# Substitutions in a minibinder against a DUF3108 protein

The starting design is a helical minibinder of 72 residues with no reliably predicted position on its target, a DUF3108 domain-containing protein from Azonexaceae. All structures and binding effects here are computed, not measured.

Target sequence: MSTINHAVWKGLCLLPLWFLATGHAQAQTVDRPAIKVGDRWKYEQRDSYTNQVTGQREIIITAVSEARIEATDNGGKAIYSPDMNPEETPESRFEPTAAALRFPFSKGDKWSWNGKVHLKATGMMLTNQYEMTVNGQESVTVKAGSFDTYKLVMQGYINTDRSSRPFTRTYWYAPSARGFVRIVNEDRASPWQMELQELALTQ

Starting design: MTEKLFEKLLKTKKQHAVAIYKKQGGNVDAAMEEFKDAAYVLPQFEDKFPGFHKKYKEFVKTVLEELEKLKN

Modelled complex:
Amino acid sequence: MSTINHAVWKGLCLLPLWFLATGHAQAQTVDRPAIKVGDRWKYEQRDSYTNQVTGQREIIITAVSEARIEATDNGGKAIYSPDMNPEETPESRFEPTAAALRFPFSKGDKWSWNGKVHLKATGMMLTNQYEMTVNGQESVTVKAGSFDTYKLVMQGYINTDRSSRPFTRTYWYAPSARGFVRIVNEDRASPWQMELQELALTQ
Amino acid sequence: MTEKLFEKLLKTKKQHAVAIYKKQGGNVDAAMEEFKDAAYVLPQFEDKFPGFHKKYKEFVKTVLEELEKLKN
Repeated sequence: MSTINHAVWKGLCLLPLWFLATGHAQAQTVDRPAIKVGDRWKYEQRDSYTNQVTGQREIIITAVSEARIEATDNGGKAIYSPDMNPEETPESRFEPTAAALRFPFSKGDKWSWNGKVHLKATGMMLTNQYEMTVNGQESVTVKAGSFDTYKLVMQGYINTDRSSRPFTRTYWYAPSARGFVRIVNEDRASPWQMELQELALTQ
Repeated sequence: MTEKLFEKLLKTKKQHAVAIYKKQGGNVDAAMEEFKDAAYVLPQFEDKFPGFHKKYKEFVKTVLEELEKLKN
């Protein structure tokens, strides 16, 4: 009477093998960060050709609403979308809003942007077109600490009325920093990089 | 754009040319690649600063002369 019940146990053990064959479907989604008033990022900027420090850039969040995020950028007024893409900074105005980020995102996601960038210091109007690709994850160590990041690659063209040139910009986005910890701009006319020096997040 | 801002941009481009030259073992062609995009700089400024194209060409000549001195 009891020996027949032991055979049922062997049939139950075969189910785990089927799960192992299909267990690769876990994609991680990165949600929009909860940006808060007082969130602060300070970057060291460096010229990629000379490797000299060229400046500091400090962004402090001053107001948050559903439609926009306001900040200071080295003391000047800056306006971001809820995804933390610039609409306007002391140096530039974007038309439409830039698209370095689009939340939520996952590895392998792609999106495009076509728009104008008004450079305030020179009065120049650039027409940019690019594609963003979410390449994957890696750890990045900068002066502000070590961060688990998503590597986002911007590839495209910067155009004037007389020229077109390619560029690549790589962003390392850290959810724990609510922002970028490293940015590398590969553009012959403007070769810079930034790394996060200081981070202060409002709870 | 002011004339001072343009002069600062040219100084930066010269610094780039020198740095590339040194990092690539005296490669003049690599150092001078940045100056091939004259359309990036010149047409928008000539109306504001007559003689801008001539000034840029003379600046490029100065960069080449400086690179030749560095060969020693």

Each candidate alters the binder and is compared with the working design, the best so far.

## 1. H16K+E33R

What do positive charges in helices 1 and 2 do?

Prediction: H16K+E33R reduces predicted binding. Neither design docks reliably, so contacts cannot say why.

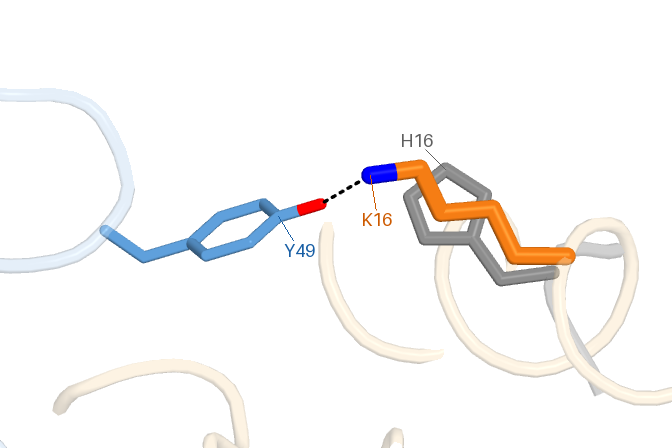
H16K near target Tyr49, with the old side chain gray, the new one orange and target residues blue. Throughout, dashed lines are the polar contacts of just the one model drawn; the text counts only contacts that most of the models share.

## 2. A19P

How does proline fare in helix 1?

Prediction: A19P is predicted to bind worse. Proline may disturb the helix, but there is no dependable complex to inspect.

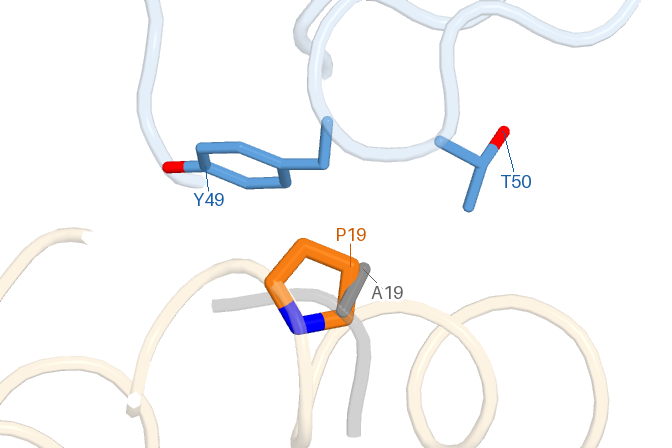
A19P with target Tyr49 and Thr50.

## 3. E33L

What if a helix 2 glutamate becomes hydrophobic?

Prediction: With E33L, predicted binding is reduced, and placement stays uncertain. Both candidates lacking Glu33 fare worse, though only this one isolates its loss.

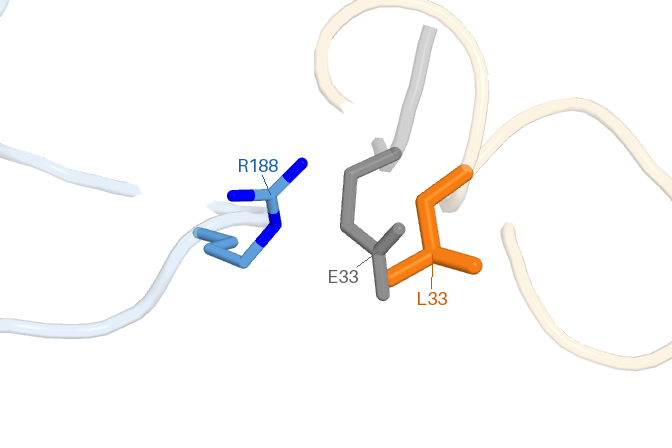
E33L with target Arg188.

## 4. H16F+Y40L

What follows from removing polar groups in helix 1 and a loop?

Prediction: H16F+Y40L lowers predicted binding. No trustworthy contacts are available, and the two effects cannot be separated.

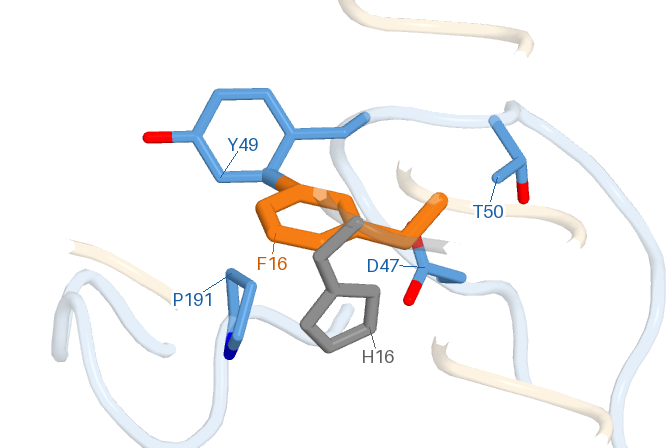
H16F with target Asp47, Tyr49, Thr50 and Pro191.

## 5. D37Y+Q44S

How do tyrosine in helix 2 and serine in helix 3 perform?

Prediction: D37Y+Q44S is expected to bind worse. The docking remains too uncertain to offer a reason.

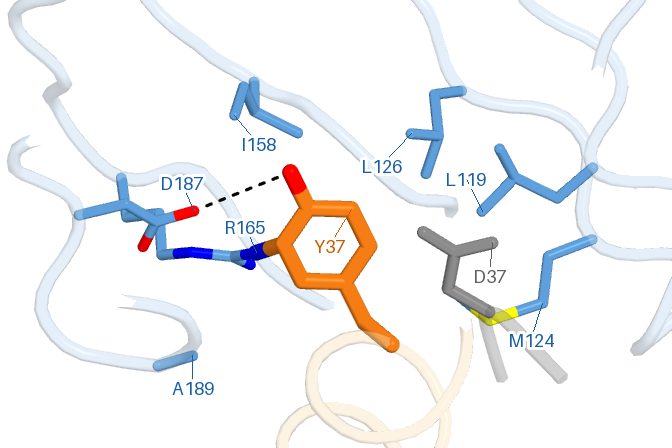
D37Y with target residues including Met124, Arg165 and Ala189.

## 6. L42N

What happens when a loop leucine becomes a similarly sized amide?

Prediction: L42N greatly improves predicted binding and gives the new working design. The previously unplaced binder now has a defined position, with Asn42 grazing target Met124, Leu126 and Thr160. Such light contact hardly explains the gain; asparagine may favor a loop shape that suits docking.

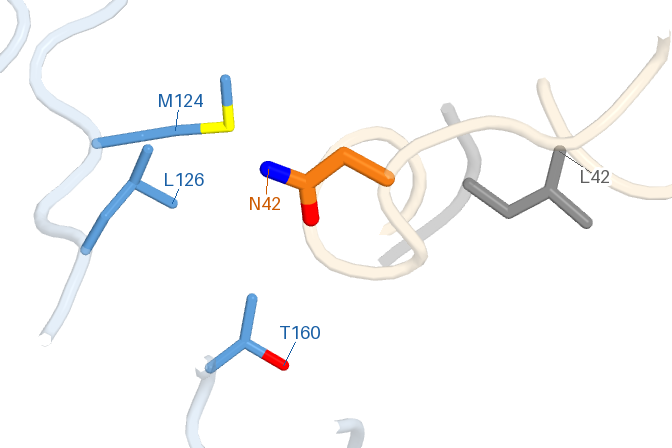
L42N with target Met124, Leu126 and Thr160.

## 7. N42S+Q44F

What if that loop residue shrinks while helix 3 gains an aromatic ring?

Prediction: N42S+Q44F is predicted to bind far worse. Ser42 exchanges asparagine's light contacts for a brush with target Arg165, while Phe44 lies against target Met124 and Thr160, as glutamine does. Losing either amide could be responsible.

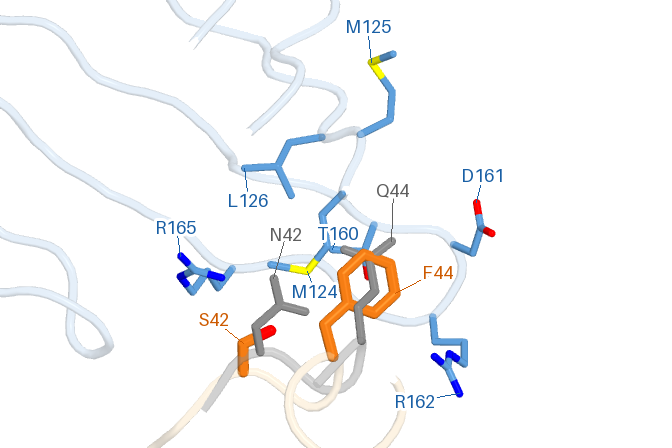
N42S+Q44F with target residues including Met124, Thr160 and Arg165.

## 8. K36E

What does reversing a charge in helix 2 do?

Prediction: K36E sharply reduces predicted binding. Lys36 has no lasting target contact, yet the candidate loses its reliable placement. Another acid near binder Glu33 and Asp37 might destabilize the helix.

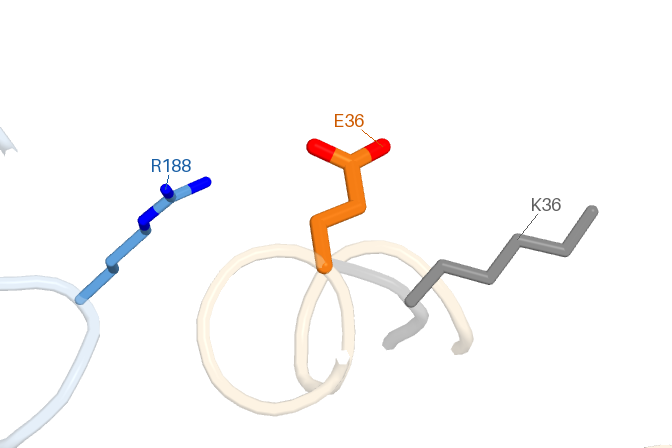
K36E with target Arg188.

## 9. Q44R

How does arginine compare with glutamine in helix 3?

Prediction: Predicted binding is reduced by Q44R. Gln44 rests on target Met124 and Thr160. Arg44 keeps Thr160 and forms a salt bridge with target Asp161, but leaves Met124 and meets the positive target Arg162. That repulsion may outweigh the benefits, even though binder Asn42 settles onto Met124 and binder Asp47 is no longer near the like-charged Asp161.

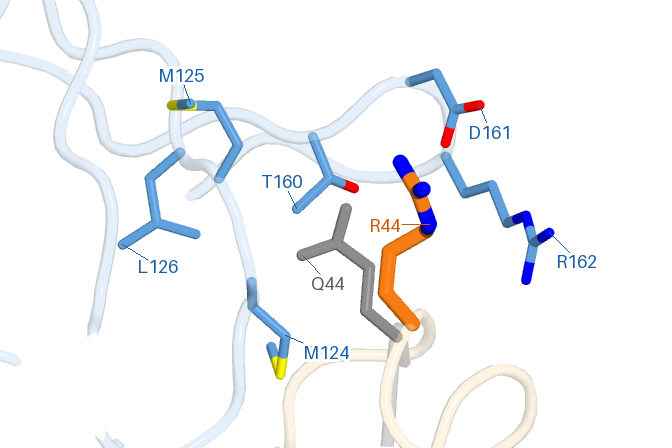
Q44R with target residues including Met124, Asp161 and Arg162.

## 10. H16R+I20L

What comes of placing arginine and leucine a turn apart in helix 1?

Prediction: H16R+I20L is expected to bind much worse. In the working design, His16 hydrogen-bonds to target Asp47 and joins Ile20 against target Tyr49. The candidate cannot be placed reliably. This patch may need particular side-chain shapes, though neither substitution is tested alone.

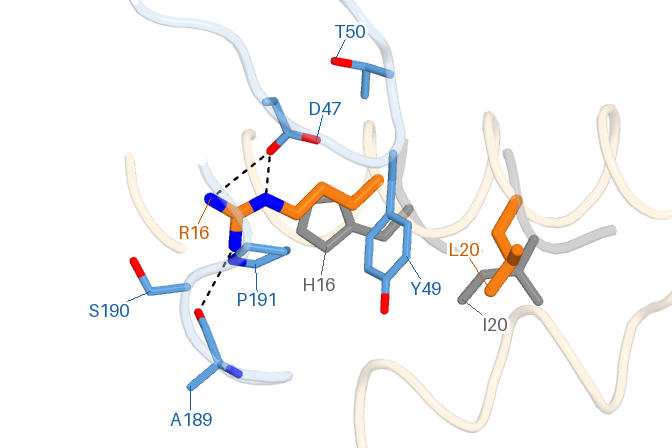
H16R+I20L with target residues including Asp47, Tyr49 and Pro191.

## 11. Q15L+G51E

What is the effect of leucine in helix 1 with glutamate in helix 4?

Prediction: Q15L+G51E is predicted to bind far better, and both substitutions are carried forward. Leu15, like glutamine, only skims target Thr50 and Gln52, and position 51 makes no persistent contact in either form.

Elsewhere, binder Met1 gains a backbone hydrogen bond with target Ala121, His16 meets target Pro191, and Glu34 hydrogen-bonds to target Tyr49. Binder Asp47 no longer sits near target Asp161, while Tyr40 and Gln44 lose their packing against target Arg188 and Thr160, respectively. Both new residues favor helices and may steady the fold, but neither can be credited alone.

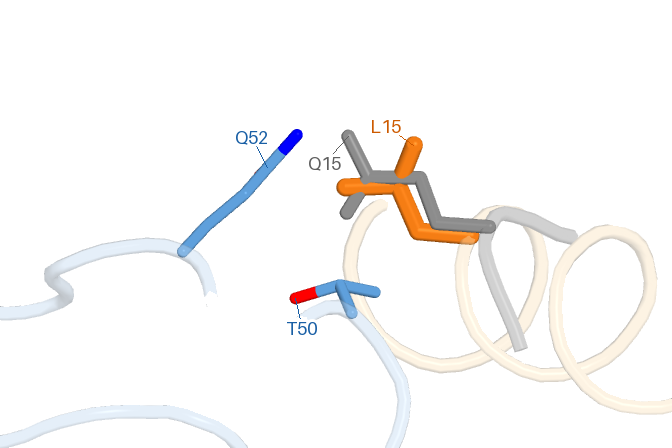
Q15L with target Thr50 and Gln52.

## 12. Y40P

What if proline replaces the loop tyrosine?

Prediction: Y40P reduces predicted binding. Tyr40 hydrogen-bonds to target Ser163 and lies against Arg165 and Ala189; proline retains only Ala189. Binder His16 also loses target Pro191, and Glu34 loses target Tyr49. The tyrosine's reach and hydroxyl probably both matter.

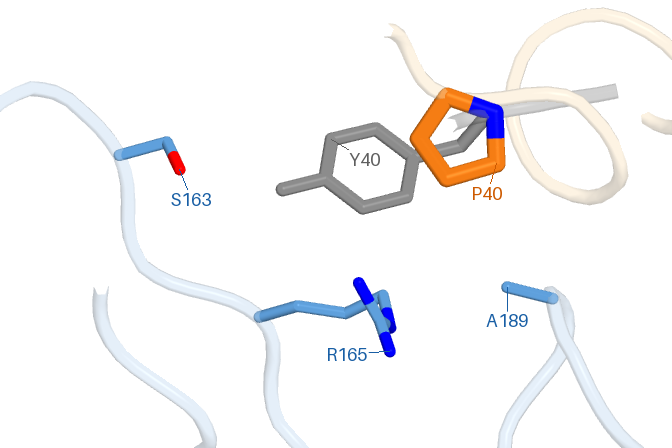
Y40P with target Ser163, Arg165 and Ala189.

## 13. N42E

How does an acid fare at loop position 42?

Prediction: N42E leaves predicted binding essentially unchanged, so Asn42 stays. Glutamate keeps the contact with target Met124 and adds Leu126, Thr160, a hydrogen bond to Ser163 and a salt bridge with Arg165. Binder Tyr40 and Gln44 regain their earlier packing, but His16 loses target Pro191 and Glu34 loses target Tyr49. The gains and losses appear to cancel.

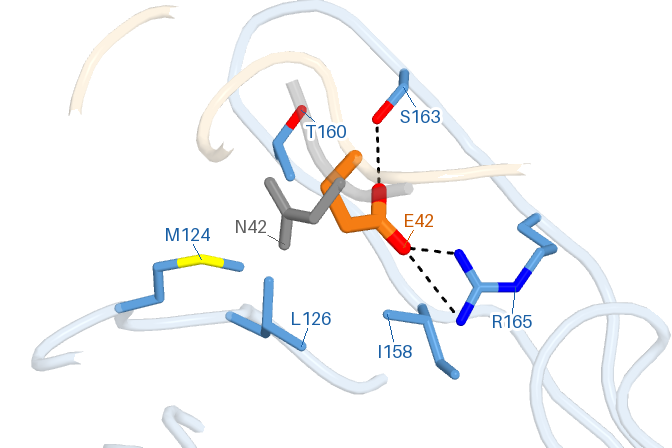
N42E with target residues including Met124, Ser163 and Arg165.

## 14. A19Y+A38F

What happens when alanines in helices 1 and 2 become aromatic?

Prediction: Predicted binding falls steeply with A19Y+A38F. Both alanines touch target Tyr49, and Ala38 also touches target Arg188. The rings keep these partners, and Tyr19 adds target Thr50 and a hydrogen bond to the Tyr49 backbone. However, binder Glu34 no longer rests against Tyr49, suggesting that bulk distorts a close fit.

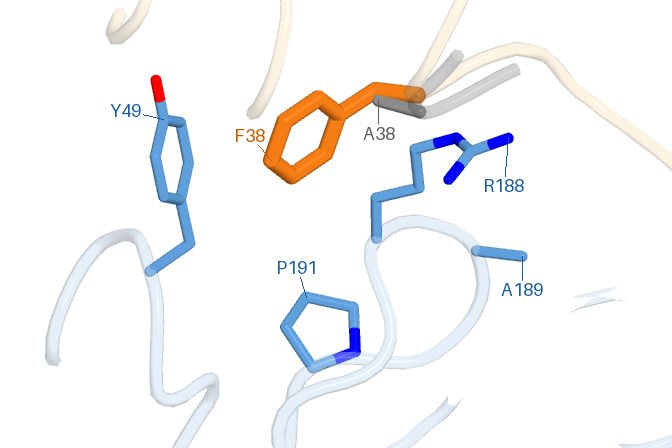
A38F with target Tyr49, Arg188, Ala189 and Pro191.

## 15. A19N+E34F

How do an amide in helix 1 and a ring in helix 2 combine?

Prediction: A19N+E34F is predicted to bind far worse. Reliable docking disappears. Ala19 and Glu34 both contact target Tyr49 in the working design, and phenylalanine cannot reproduce glutamate's hydrogen bond there or its salt bridge with target Arg188. Crowding by Asn19 could also contribute.

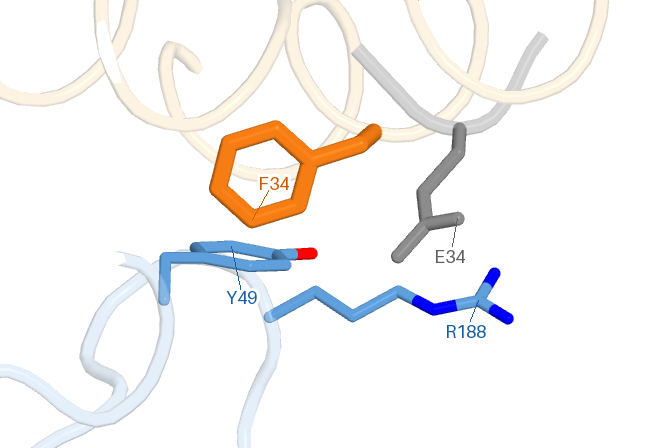
E34F with target Tyr49 and Arg188.

## 16. F49H

What does a more polar ring do at binder loop position 49?

Prediction: With F49H, predicted binding is about the same, and Phe49 is retained. Either ring sits against target Thr122. Histidine adds a hydrogen bond to that residue's backbone, while binder Lys48 loses one to the backbone of target Gly123, plausibly an even trade.

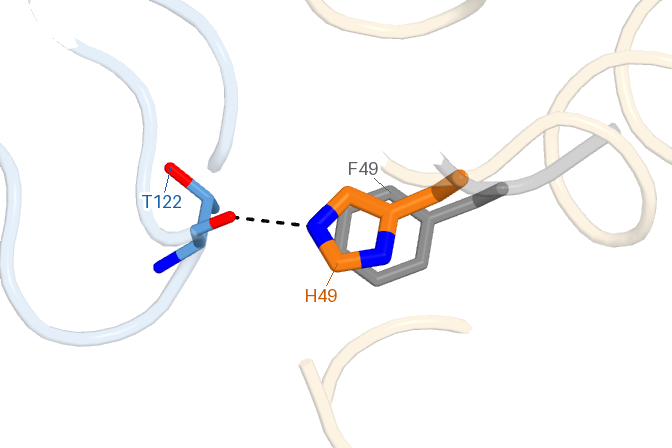
F49H with target Thr122.

## 17. L9Q

What if a helix 1 leucine becomes glutamine?

Prediction: L9Q improves predicted binding and is kept. Neither side chain consistently touches the target, so contacts do not explain the gain.

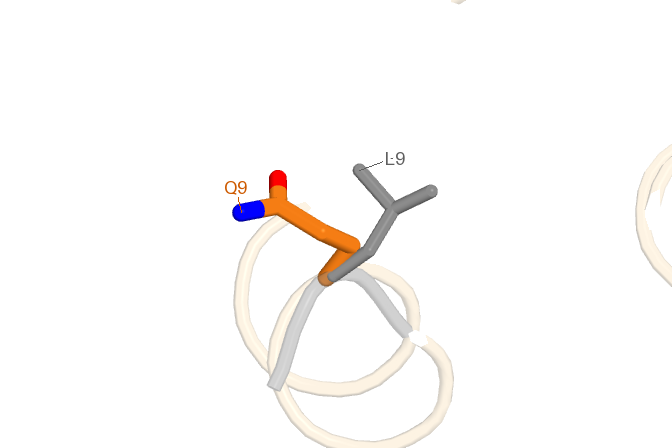
L9Q, with no target residue near enough to draw.

## The resulting design and what the target wants

The best design is L9Q+Q15L+L42N+G51E, predicted to bind far better than the start.

Final design: MTEKLFEKQLKTKKLHAVAIYKKQGGNVDAAMEEFKDAAYVNPQFEDKFPEFHKKYKEFVKTVLEELEKLKN

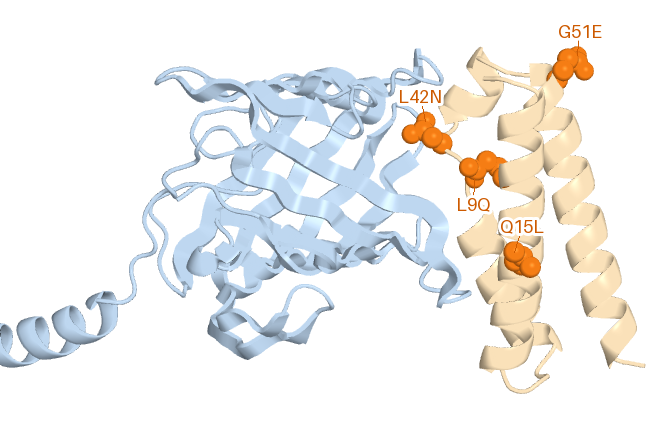
The final complex, with the target pale blue, the binder pale orange and side chains that differ from the start as orange spheres.

The predictions favor a close fit around target Tyr49: small alanines at binder positions 19 and 38, a hydrophobic Ile20, and His16, which also hydrogen-bonds to target Asp47. Acidic Glu34 and Asp37 pair with target Arg188, and Asp37 with target Arg165 too. These preferences rest mostly on modelled contacts and paired substitutions.

On the target's strands, the predictions favor binder Tyr40 reaching Ser163 and Arg165, and asparagine or glutamate at position 42 beside Met124. Binder Gln44, Phe45 and Lys48 also cover that methionine, binder Asp47 pairs with target Arg162, and either ring tried at position 49 suits target Thr122.

They disfavor proline at binder positions 19 and 40, paired aromatics at 19 and 38, leucine at 42, arginine at 44 and glutamate at 36. Extra contacts do not guarantee better predicted binding, and residues with little or no target contact can change it greatly.